The starting design was an antibody Fv modelled against a flagellar protein from Bacillota, with its heavy-chain loops making most of the contacts along a largely helical surface.

Target: MQRGICQLCENFFIKKFKTQSLCDKCQNEYDIVKKYIFKNRQASIMDIYLETGVPIKSIKHFINEGKIEFMEEKSQ

Starting design: VH: QVKLVESGGGVVQPGRSLRLSCEASGFPFPISSLHWVRQAPGKGLEWVAVINVIQDKEYYADSVKGRFTISRDNSKNTVFMQMDSLRAEDTAVYYCHRIQSGGGKIFFYWGQGTLVTVSS VL: DIQMTQSPSTLSASVGDRVTITCRASQFVDNLVAWYQQKPGKAPKLLIYKASNLESGVPSRFSGSGSETHFTLTISSLQPDDVATYYCQEFYNPLITFGQGTKVEIK

Here is the predicted structure of the unmutated complex.
Amino acid sequence: MQRGICQLCENFFIKKFKTQSLCDKCQNEYDIVKKYIFKNRQASIMDIYLETGVPIKSIKHFINEGKIEFMEEKSQ
Amino acid sequence: QVKLVESGGGVVQPGRSLRLSCEASGFPFPISSLHWVRQAPGKGLEWVAVINVIQDKEYYADSVKGRFTISRDNSKNTVFMQMDSLRAEDTAVYYCHRIQSGGGKIFFYWGQGTLVTVSS
Amino acid sequence: DIQMTQSPSTLSASVGDRVTITCRASQFVDNLVAWYQQKPGKAPKLLIYKASNLESGVPSRFSGSGSETHFTLTISSLQPDDVATYYCQEFYNPLITFGQGTKVEIK
Repeated sequence: MQRGICQLCENFFIKKFKTQSLCDKCQNEYDIVKKYIFKNRQASIMDIYLETGVPIKSIKHFINEGKIEFMEEKSQ
Repeated sequence: QVKLVESGGGVVQPGRSLRLSCEASGFPFPISSLHWVRQAPGKGLEWVAVINVIQDKEYYADSVKGRFTISRDNSKNTVFMQMDSLRAEDTAVYYCHRIQSGGGKIFFYWGQGTLVTVSS
Repeated sequence: DIQMTQSPSTLSASVGDRVTITCRASQFVDNLVAWYQQKPGKAPKLLIYKASNLESGVPSRFSGSGSETHFTLTISSLQPDDVATYYCQEFYNPLITFGQGTKVEIK
């Protein structure tokens, strides 16, 4: 079993597969943000935060990694 | 334009049940969170519950856990709060409340409130 | 759970006085704090959002400041119309919390 450091929370975790970059908690936050943006393509960072409760730091991390296409107000 | 309209309040005896409704419009209801906030006569504002749609999660204040259940019906654009085992201390005006962003601003919406009175 | 501790509970002041109400969060809330005015029999009216932003239509004698855990609402010159109860609200994460309220009276 391989150990990793989560790219977001920086905690140690046990990898389920070799390329896993996020622990389960942070992966769940990513999945929530992705699901929300899929249903609301015009969402701002504040929209995501208010409607999902995912921390703003996490949301910005997922956007900066180029995983989620974003429109206006993401610099806020 | 965002609009929130509460209904279902009334006078009931302790131990009985009521169901409150909040009919909502003016925002994408199926992906939106809504809160219930209450205010007992002469007292301050108290948060009661939230329904967080994307996470399919409900959160409750400790004072109501196990007795109140928040839910929603997307076909009616309505959030419900089932209030069971009512106590005198649940007597309050109940508000539906939404916090929403747009255009770099934050908007705070309140319904008119519905009065629940729990007394012998 | 975040707790908002508001002070004072009651404030008596004269017309024209500068009035300051404080709110302290038990945890970091960034600047995600709102201030409300409430008169008897009415729903709360928003005054300030995101700690310092004045809501449209609110008189300029109202102002807000603070960040992280310490927040203030100031009325620069108290008017009779400002007799009301004031609440802070944090909206950090999906749970929200209100302060206990400050009743402002004219002497």

All structures and outcomes here were computed, with each predicted interface assessed in place of a measurement. Numbering runs sequentially along each chain; antibody residues are marked heavy or light, and the rest are the target's.

In CDR-H1, heavy I31 lay against Y36, K39 and N40, while heavy S33 hydrogen-bonded to E51. In CDR-H2, heavy I54 covered I32, K35 and Y36, heavy N52 met T52, and heavy Q55 reached I32 and the T52 backbone. From CDR-H3, heavy R98 formed a salt bridge with E51, heavy I99 rested on L50, heavy S101 hydrogen-bonded to D47, and heavy S101 and I106 both touched M46. Light L32 and F91 met Y49 and L50, respectively. This design was the first baseline, the best so far, on which variants were built.

Heavy I106V was likely neutral for predicted binding, relative to the baseline. Valine, one carbon shorter, no longer reached M46 steadily, and heavy I31 lost touch with K39. Neither contact seemed essential.

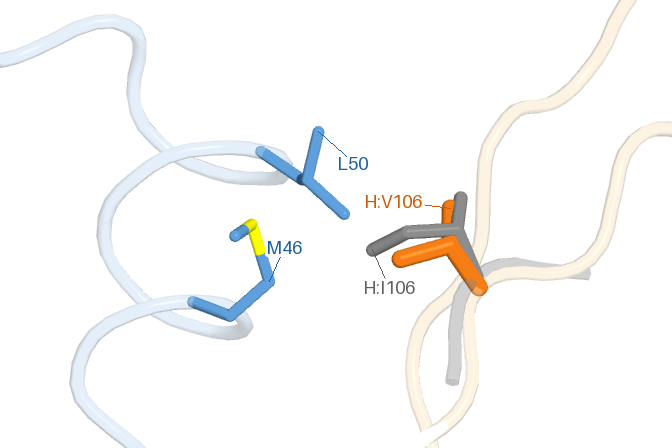
Heavy I106V near target M46 and L50, with the old side chain gray, the new one orange and target residues blue. Only one of the repeated predictions is pictured each time, with dashes for its possible hydrogen bonds; the text goes by what most predictions agree on, which may be fewer bonds.

Heavy S33N + S101I was expected to weaken the complex greatly. The serines had hydrogen-bonded to E51 and D47, and without them no reliable binding mode emerged. Isoleucine has no hydroxyl to offer D47 and asparagine needs more room than serine, so either could have been responsible.

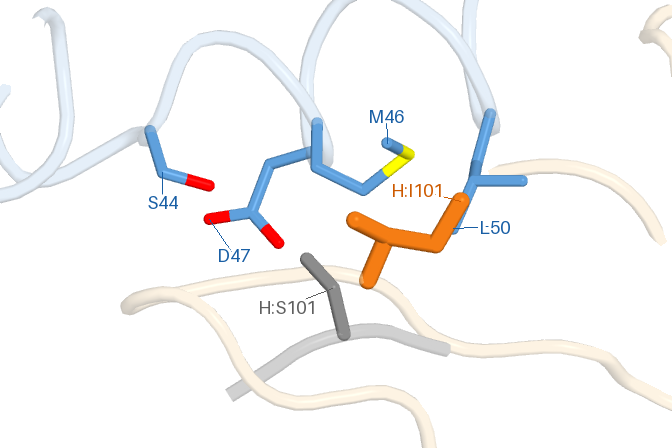
Heavy S101I, overlaid on the earlier pose, with target S44, M46, D47 and L50.

I'd call heavy I106E a major loser for predicted binding. Isoleucine had rested on M46, whereas the glutamate variant could not be placed with confidence. Since valine had been tolerated, the likely trouble was a negative charge beside the hydrophobic M46 and L50.

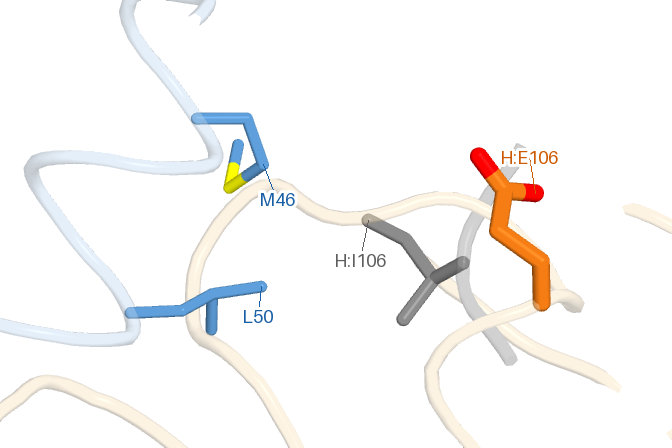
Heavy I106E, overlaid on the earlier pose, with target M46 and L50.

The predicted affinity of heavy G104S came out even with the baseline. Neither residue made steady contact from this CDR-H3 position. Heavy S101 settled against D47, and light F91 and Y92 gained backbone hydrogen bonds to Y49, but with no net benefit.

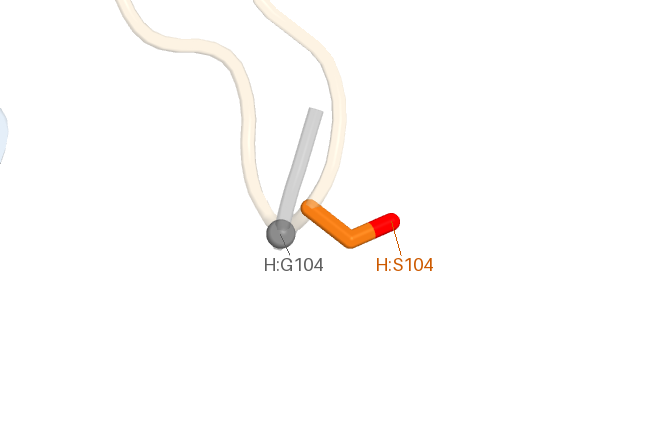
Heavy G104S, with no target residue near enough to draw.

Heavy I31S + I106L left the binder about equally potent in the prediction. The small serine only grazed Y36, N40 and E51, while leucine preserved the hydrophobic contact with M46. Light F91 and Y92 gained backbone hydrogen bonds to Y49 as light L32 left it, so gains may have offset losses. The starting design remained the baseline.

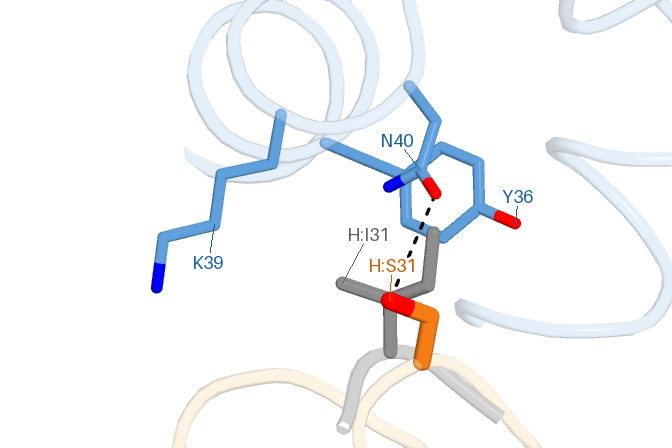
Heavy I31S with target Y36, K39 and N40.

Heavy S32K + I54L was likely beneficial for predicted binding, and it became the baseline. Heavy K32 lay against E51, which the serine had only brushed, and its positive charge plausibly suited that acidic neighbor. Heavy L54 kept Y36 and exchanged I32 and K35 for T52.

The pose shifted as well. Heavy I31 left Y36, K39 and N40, heavy Q55 gained a hydrogen bond to the G53 backbone, light L32 reached M46, and the light F91 backbone bonded to Y49. Neither replacement could be credited alone.

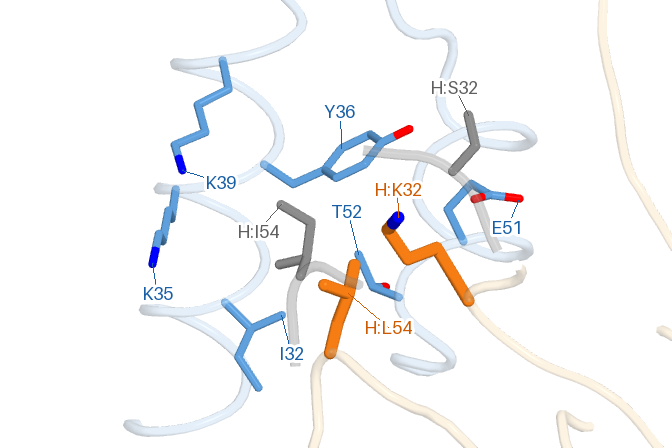
Heavy S32K + I54L with target I32, K35, Y36, K39, E51 and T52.

Heavy L54Q + I99F was expected to weaken the complex severely. The original residues had supplied hydrophobic contacts, heavy L54 to Y36 and T52 and heavy I99 to L50, and the variant found no dependable pose. A polar amide may have suited the first site poorly, or a rigid ring may have crowded the second.

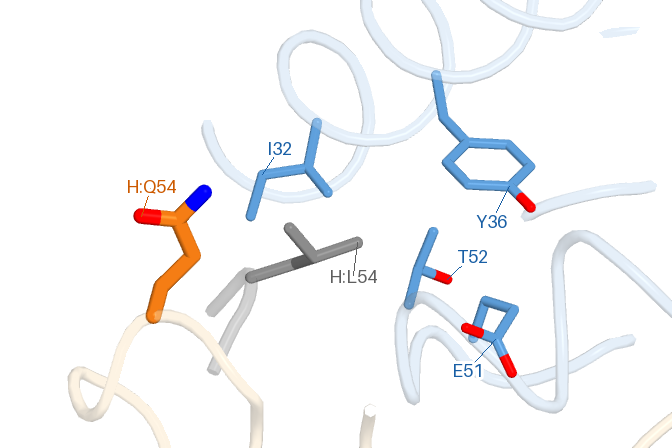
Heavy L54Q, overlaid on the earlier pose, with target I32, Y36, E51 and T52.

Light D30P + Y92R was a loser for predicted binding. In CDR-L1, proline gave up a faint contact with K60. In CDR-L3, light Y92 had lain against I56 and bonded through its backbone to Y49, whereas arginine only skimmed Y49. The pose shifted, and heavy I99 lost L50, among other rearrangements. Losing the ring was a plausible cause, though proline may have contributed.

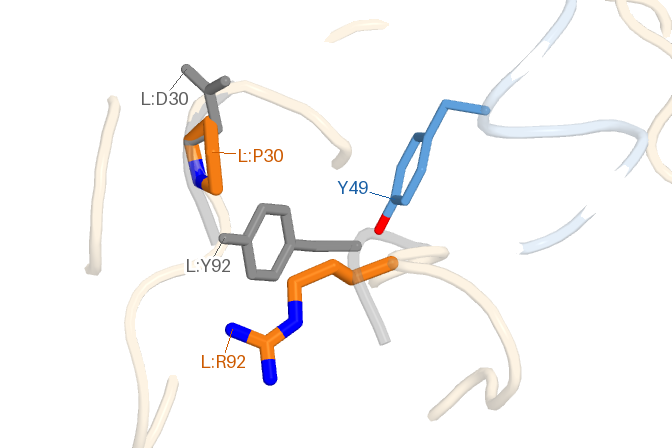
Light D30P + Y92R near target Y49, with the old binder overlaid on the variant's pose.

For heavy K32H + R98H, predicted affinity came out even. Heavy H32 hydrogen-bonded to E51, where lysine had rested, while heavy H98 lost the salt bridge and made no steady contact. The salt bridge thus appeared dispensable, at least with another polar partner available to E51.

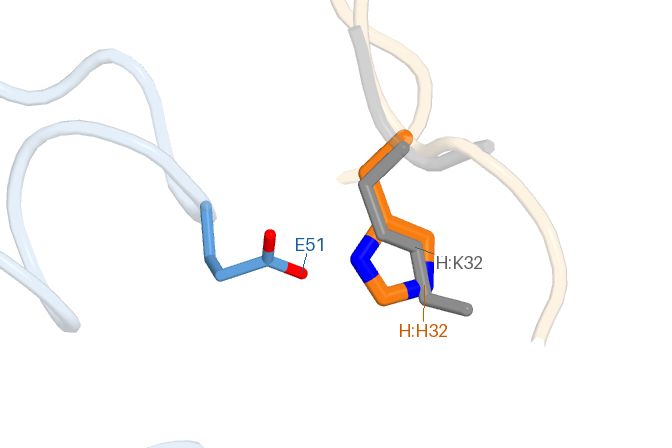
Heavy K32H with target E51.

Light Y92N made the binder far less potent in the model. Asparagine hydrogen-bonded to Y49, but the earlier backbone bond and the I56 contact were gone. Light P94 also lost Y49 and P55, and heavy S33 lost the bond it made to the L50 backbone in this baseline. The tyrosine ring seemed to help seat the whole CDR-L3 loop.

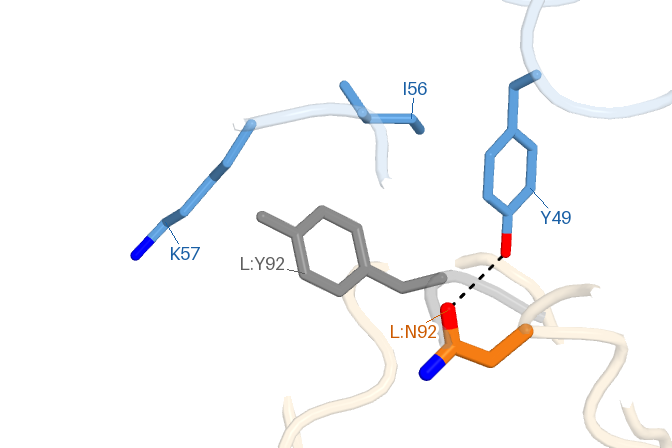
Light Y92N with target Y49, I56 and K57.

Heavy S101D was likely very detrimental to predicted binding. Serine had hydrogen-bonded to both the side chain and backbone of D47, and with aspartate no convincing complex formed. The replacement removed a hydrogen-bond donor and would have set two carboxylates together, probably repelling each other.

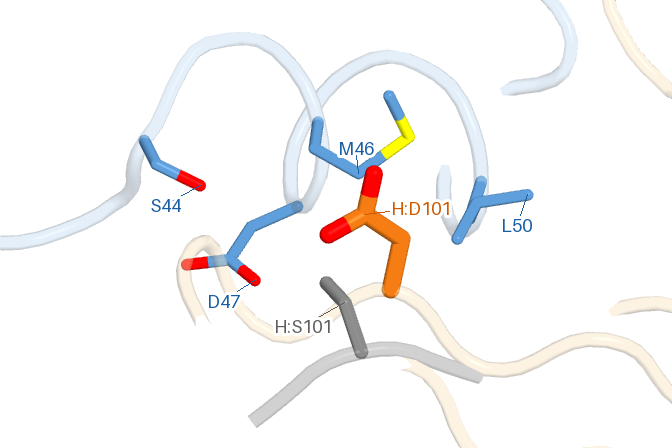
Heavy S101D, overlaid on the earlier pose, with target S44, M46, D47 and L50.

Heavy G103L + light Y92W was expected to weaken the complex. Heavy position 103 made no steady contact before or after, tryptophan kept the backbone bond to Y49 and the contact with I56, and heavy S101 drew against D47. The contacts did not explain the decline, which could have come from either the larger ring or the lost flexibility of glycine.

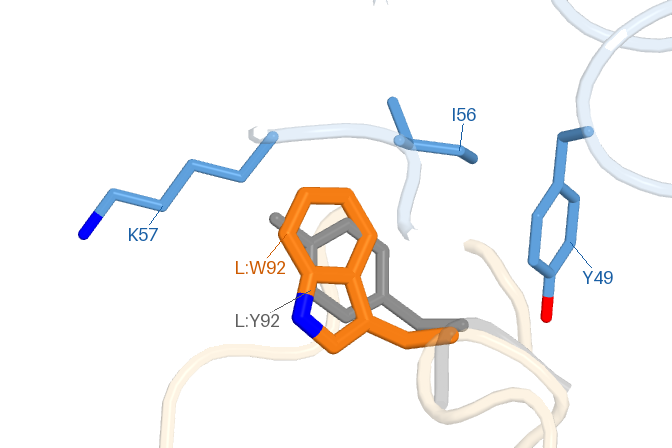
Light Y92W with target Y49, I56 and K57.

I'd call heavy L54I + G102R neutral for predicted binding. Isoleucine kept Y36 and T52 and added E51, while arginine, like glycine, only brushed D47. Heavy S101 lay against D47 but lost its bond to that residue's backbone, heavy Q55 lost I32, and heavy I106 lost M46. Either branched hydrophobe seemed workable at heavy position 54.

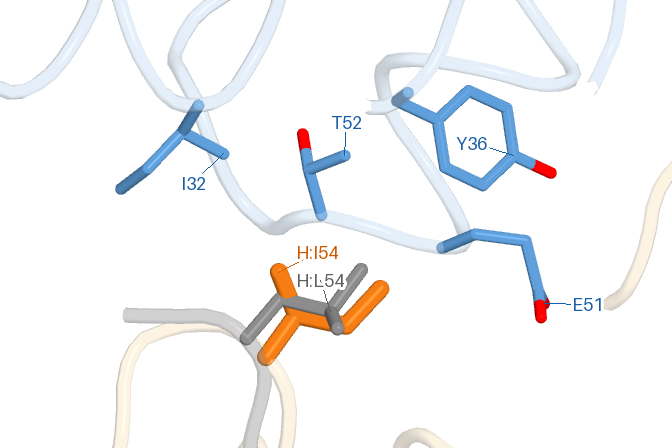
Heavy L54I with target I32, Y36, E51 and T52.

The predicted affinity of heavy L54A came out far behind the baseline. Alanine lost Y36 and T52 and scarcely reached E51, and the antibody adopted a different pose. This single replacement suggested that hydrophobic bulk here anchored the binding mode.

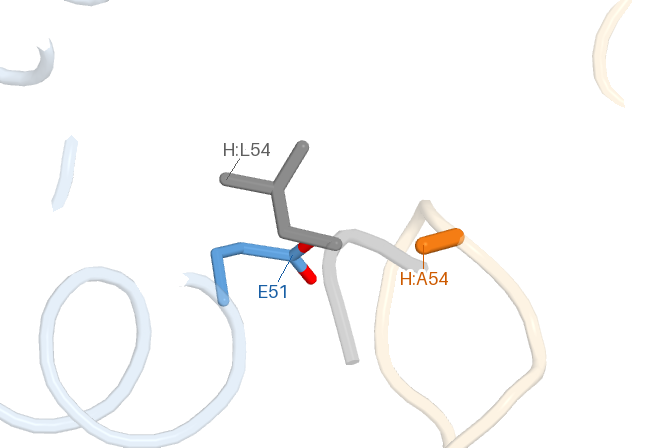
Heavy L54A near target E51, with the old binder overlaid on the variant's pose.

Heavy S101R + light F91P rendered the binder much less potent in the prediction. Heavy S101 had bonded to D47 and the light F91 backbone to Y49, and the variant had no trustworthy pose. Arginine complements D47 in charge but may have been too large, while proline constrains the backbone and could have distorted CDR-L3. Their effects could not be separated.

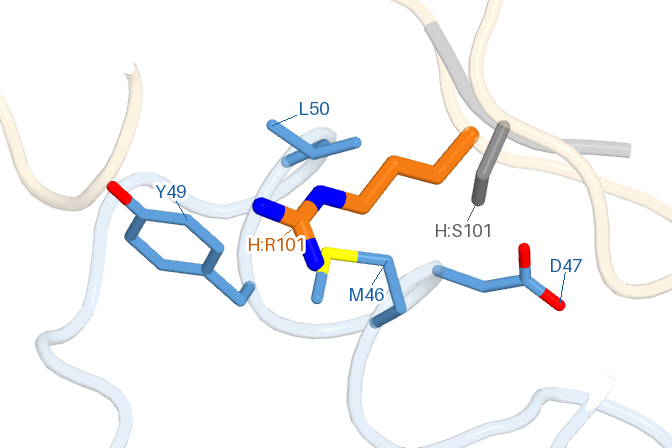
Heavy S101R, overlaid on the earlier pose, with target M46, D47, Y49 and L50.

Heavy S33V was likely beneficial for predicted binding, and it was carried forward as the baseline. Serine's hydrogen bond to the L50 backbone gave way to valine lying against E51. Glutamate has nonpolar carbons below its charged tip, and a compact hydrophobic contact there was apparently worth more than the hydrogen bond.

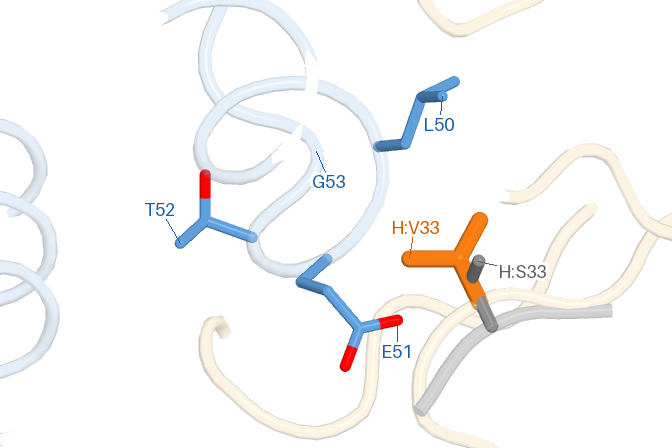
Heavy S33V with target L50, E51, T52 and G53.

Light Y92D was expected to weaken the complex. Aspartate retained the backbone bond to Y49 but lost I56, and light P94 again came away from Y49 and P55. As with asparagine, a short polar side chain seemed unable to stand in for the ring. The retained backbone bond may explain why this decline was milder.

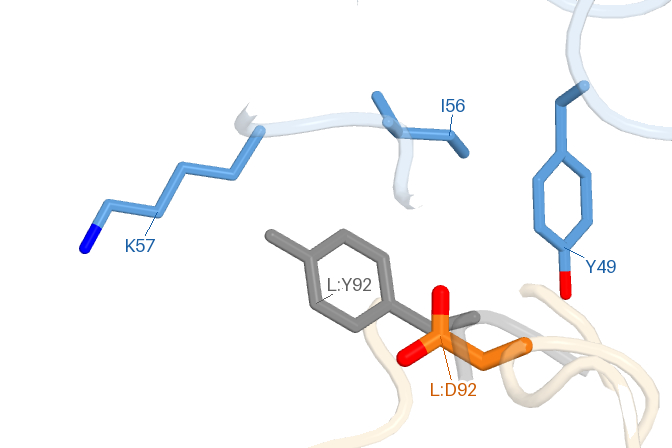
Light Y92D with target Y49, I56 and K57.

I'd call heavy N52Y + Q100M a winner for predicted binding, and both replacements were kept. In CDR-H2, asparagine had only grazed G53, whereas tyrosine lay against T52 and G53. Glycine leaves its backbone exposed, which can suit a flat ring. In CDR-H3, methionine lightly touched L50, as glutamine had, and also E51, while light P94 lost P55. The tyrosine made the clearer new contact, but its contribution was not isolated.

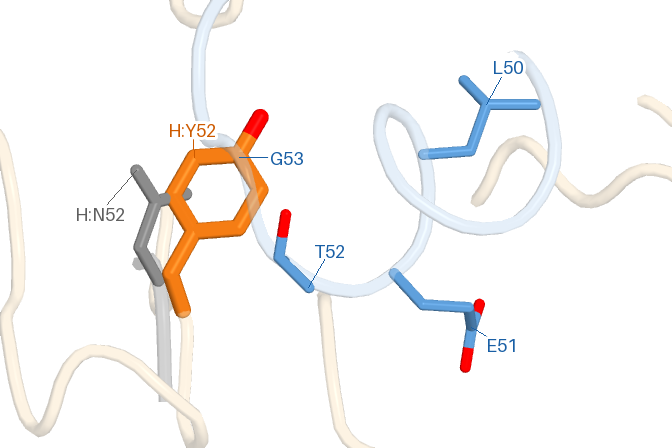
Heavy N52Y with target L50, E51, T52 and G53.

The best design overall therefore carried heavy S32K + S33V + N52Y + I54L + Q100M, with the light chain unchanged. Its interface was confidently modelled, and its predicted binding was far better than that of the start.

Final design: VH: QVKLVESGGGVVQPGRSLRLSCEASGFPFPIKVLHWVRQAPGKGLEWVAVIYVLQDKEYYADSVKGRFTISRDNSKNTVFMQMDSLRAEDTAVYYCHRIMSGGGKIFFYWGQGTLVTVSS VL: DIQMTQSPSTLSASVGDRVTITCRASQFVDNLVAWYQQKPGKAPKLLIYKASNLESGVPSRFSGSGSETHFTLTISSLQPDDVATYYCQEFYNPLITFGQGTKVEIK

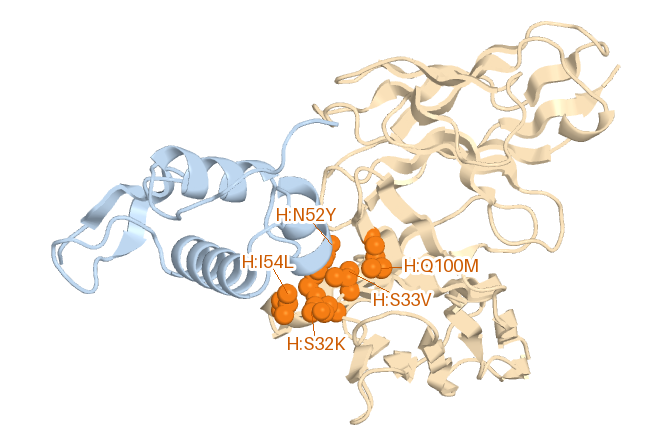
The final complex, with the target pale blue, the binder pale orange and the side chains that differ from the start as orange spheres.

The predictions favored a binder that covered the target from M46 through G53, flanked by Y36 and I56. Three positions stood out: leucine or isoleucine at heavy 54 against Y36 and T52, serine at heavy 101 bonded to D47, and tyrosine at light 92 against I56 with its backbone bonded to Y49. Valine at heavy 33 suited E51, and tyrosine at heavy 52 over T52 and G53 was favored in combination with heavy M100.

In supporting roles, heavy I99 covered L50, heavy Q55 bonded to the T52 and G53 backbone, and heavy 106 accepted any of the aliphatic residues tried near M46. E51 appeared to accept either a salt bridge from heavy R98 or a hydrogen bond from heavy H32.

The predictions argued against acidic residues at heavy 101 or 106, shrinking heavy 54 to alanine, and short polar residues at light 92. Bulky residues at heavy 101 were also suspect, although they were only tried in pairs.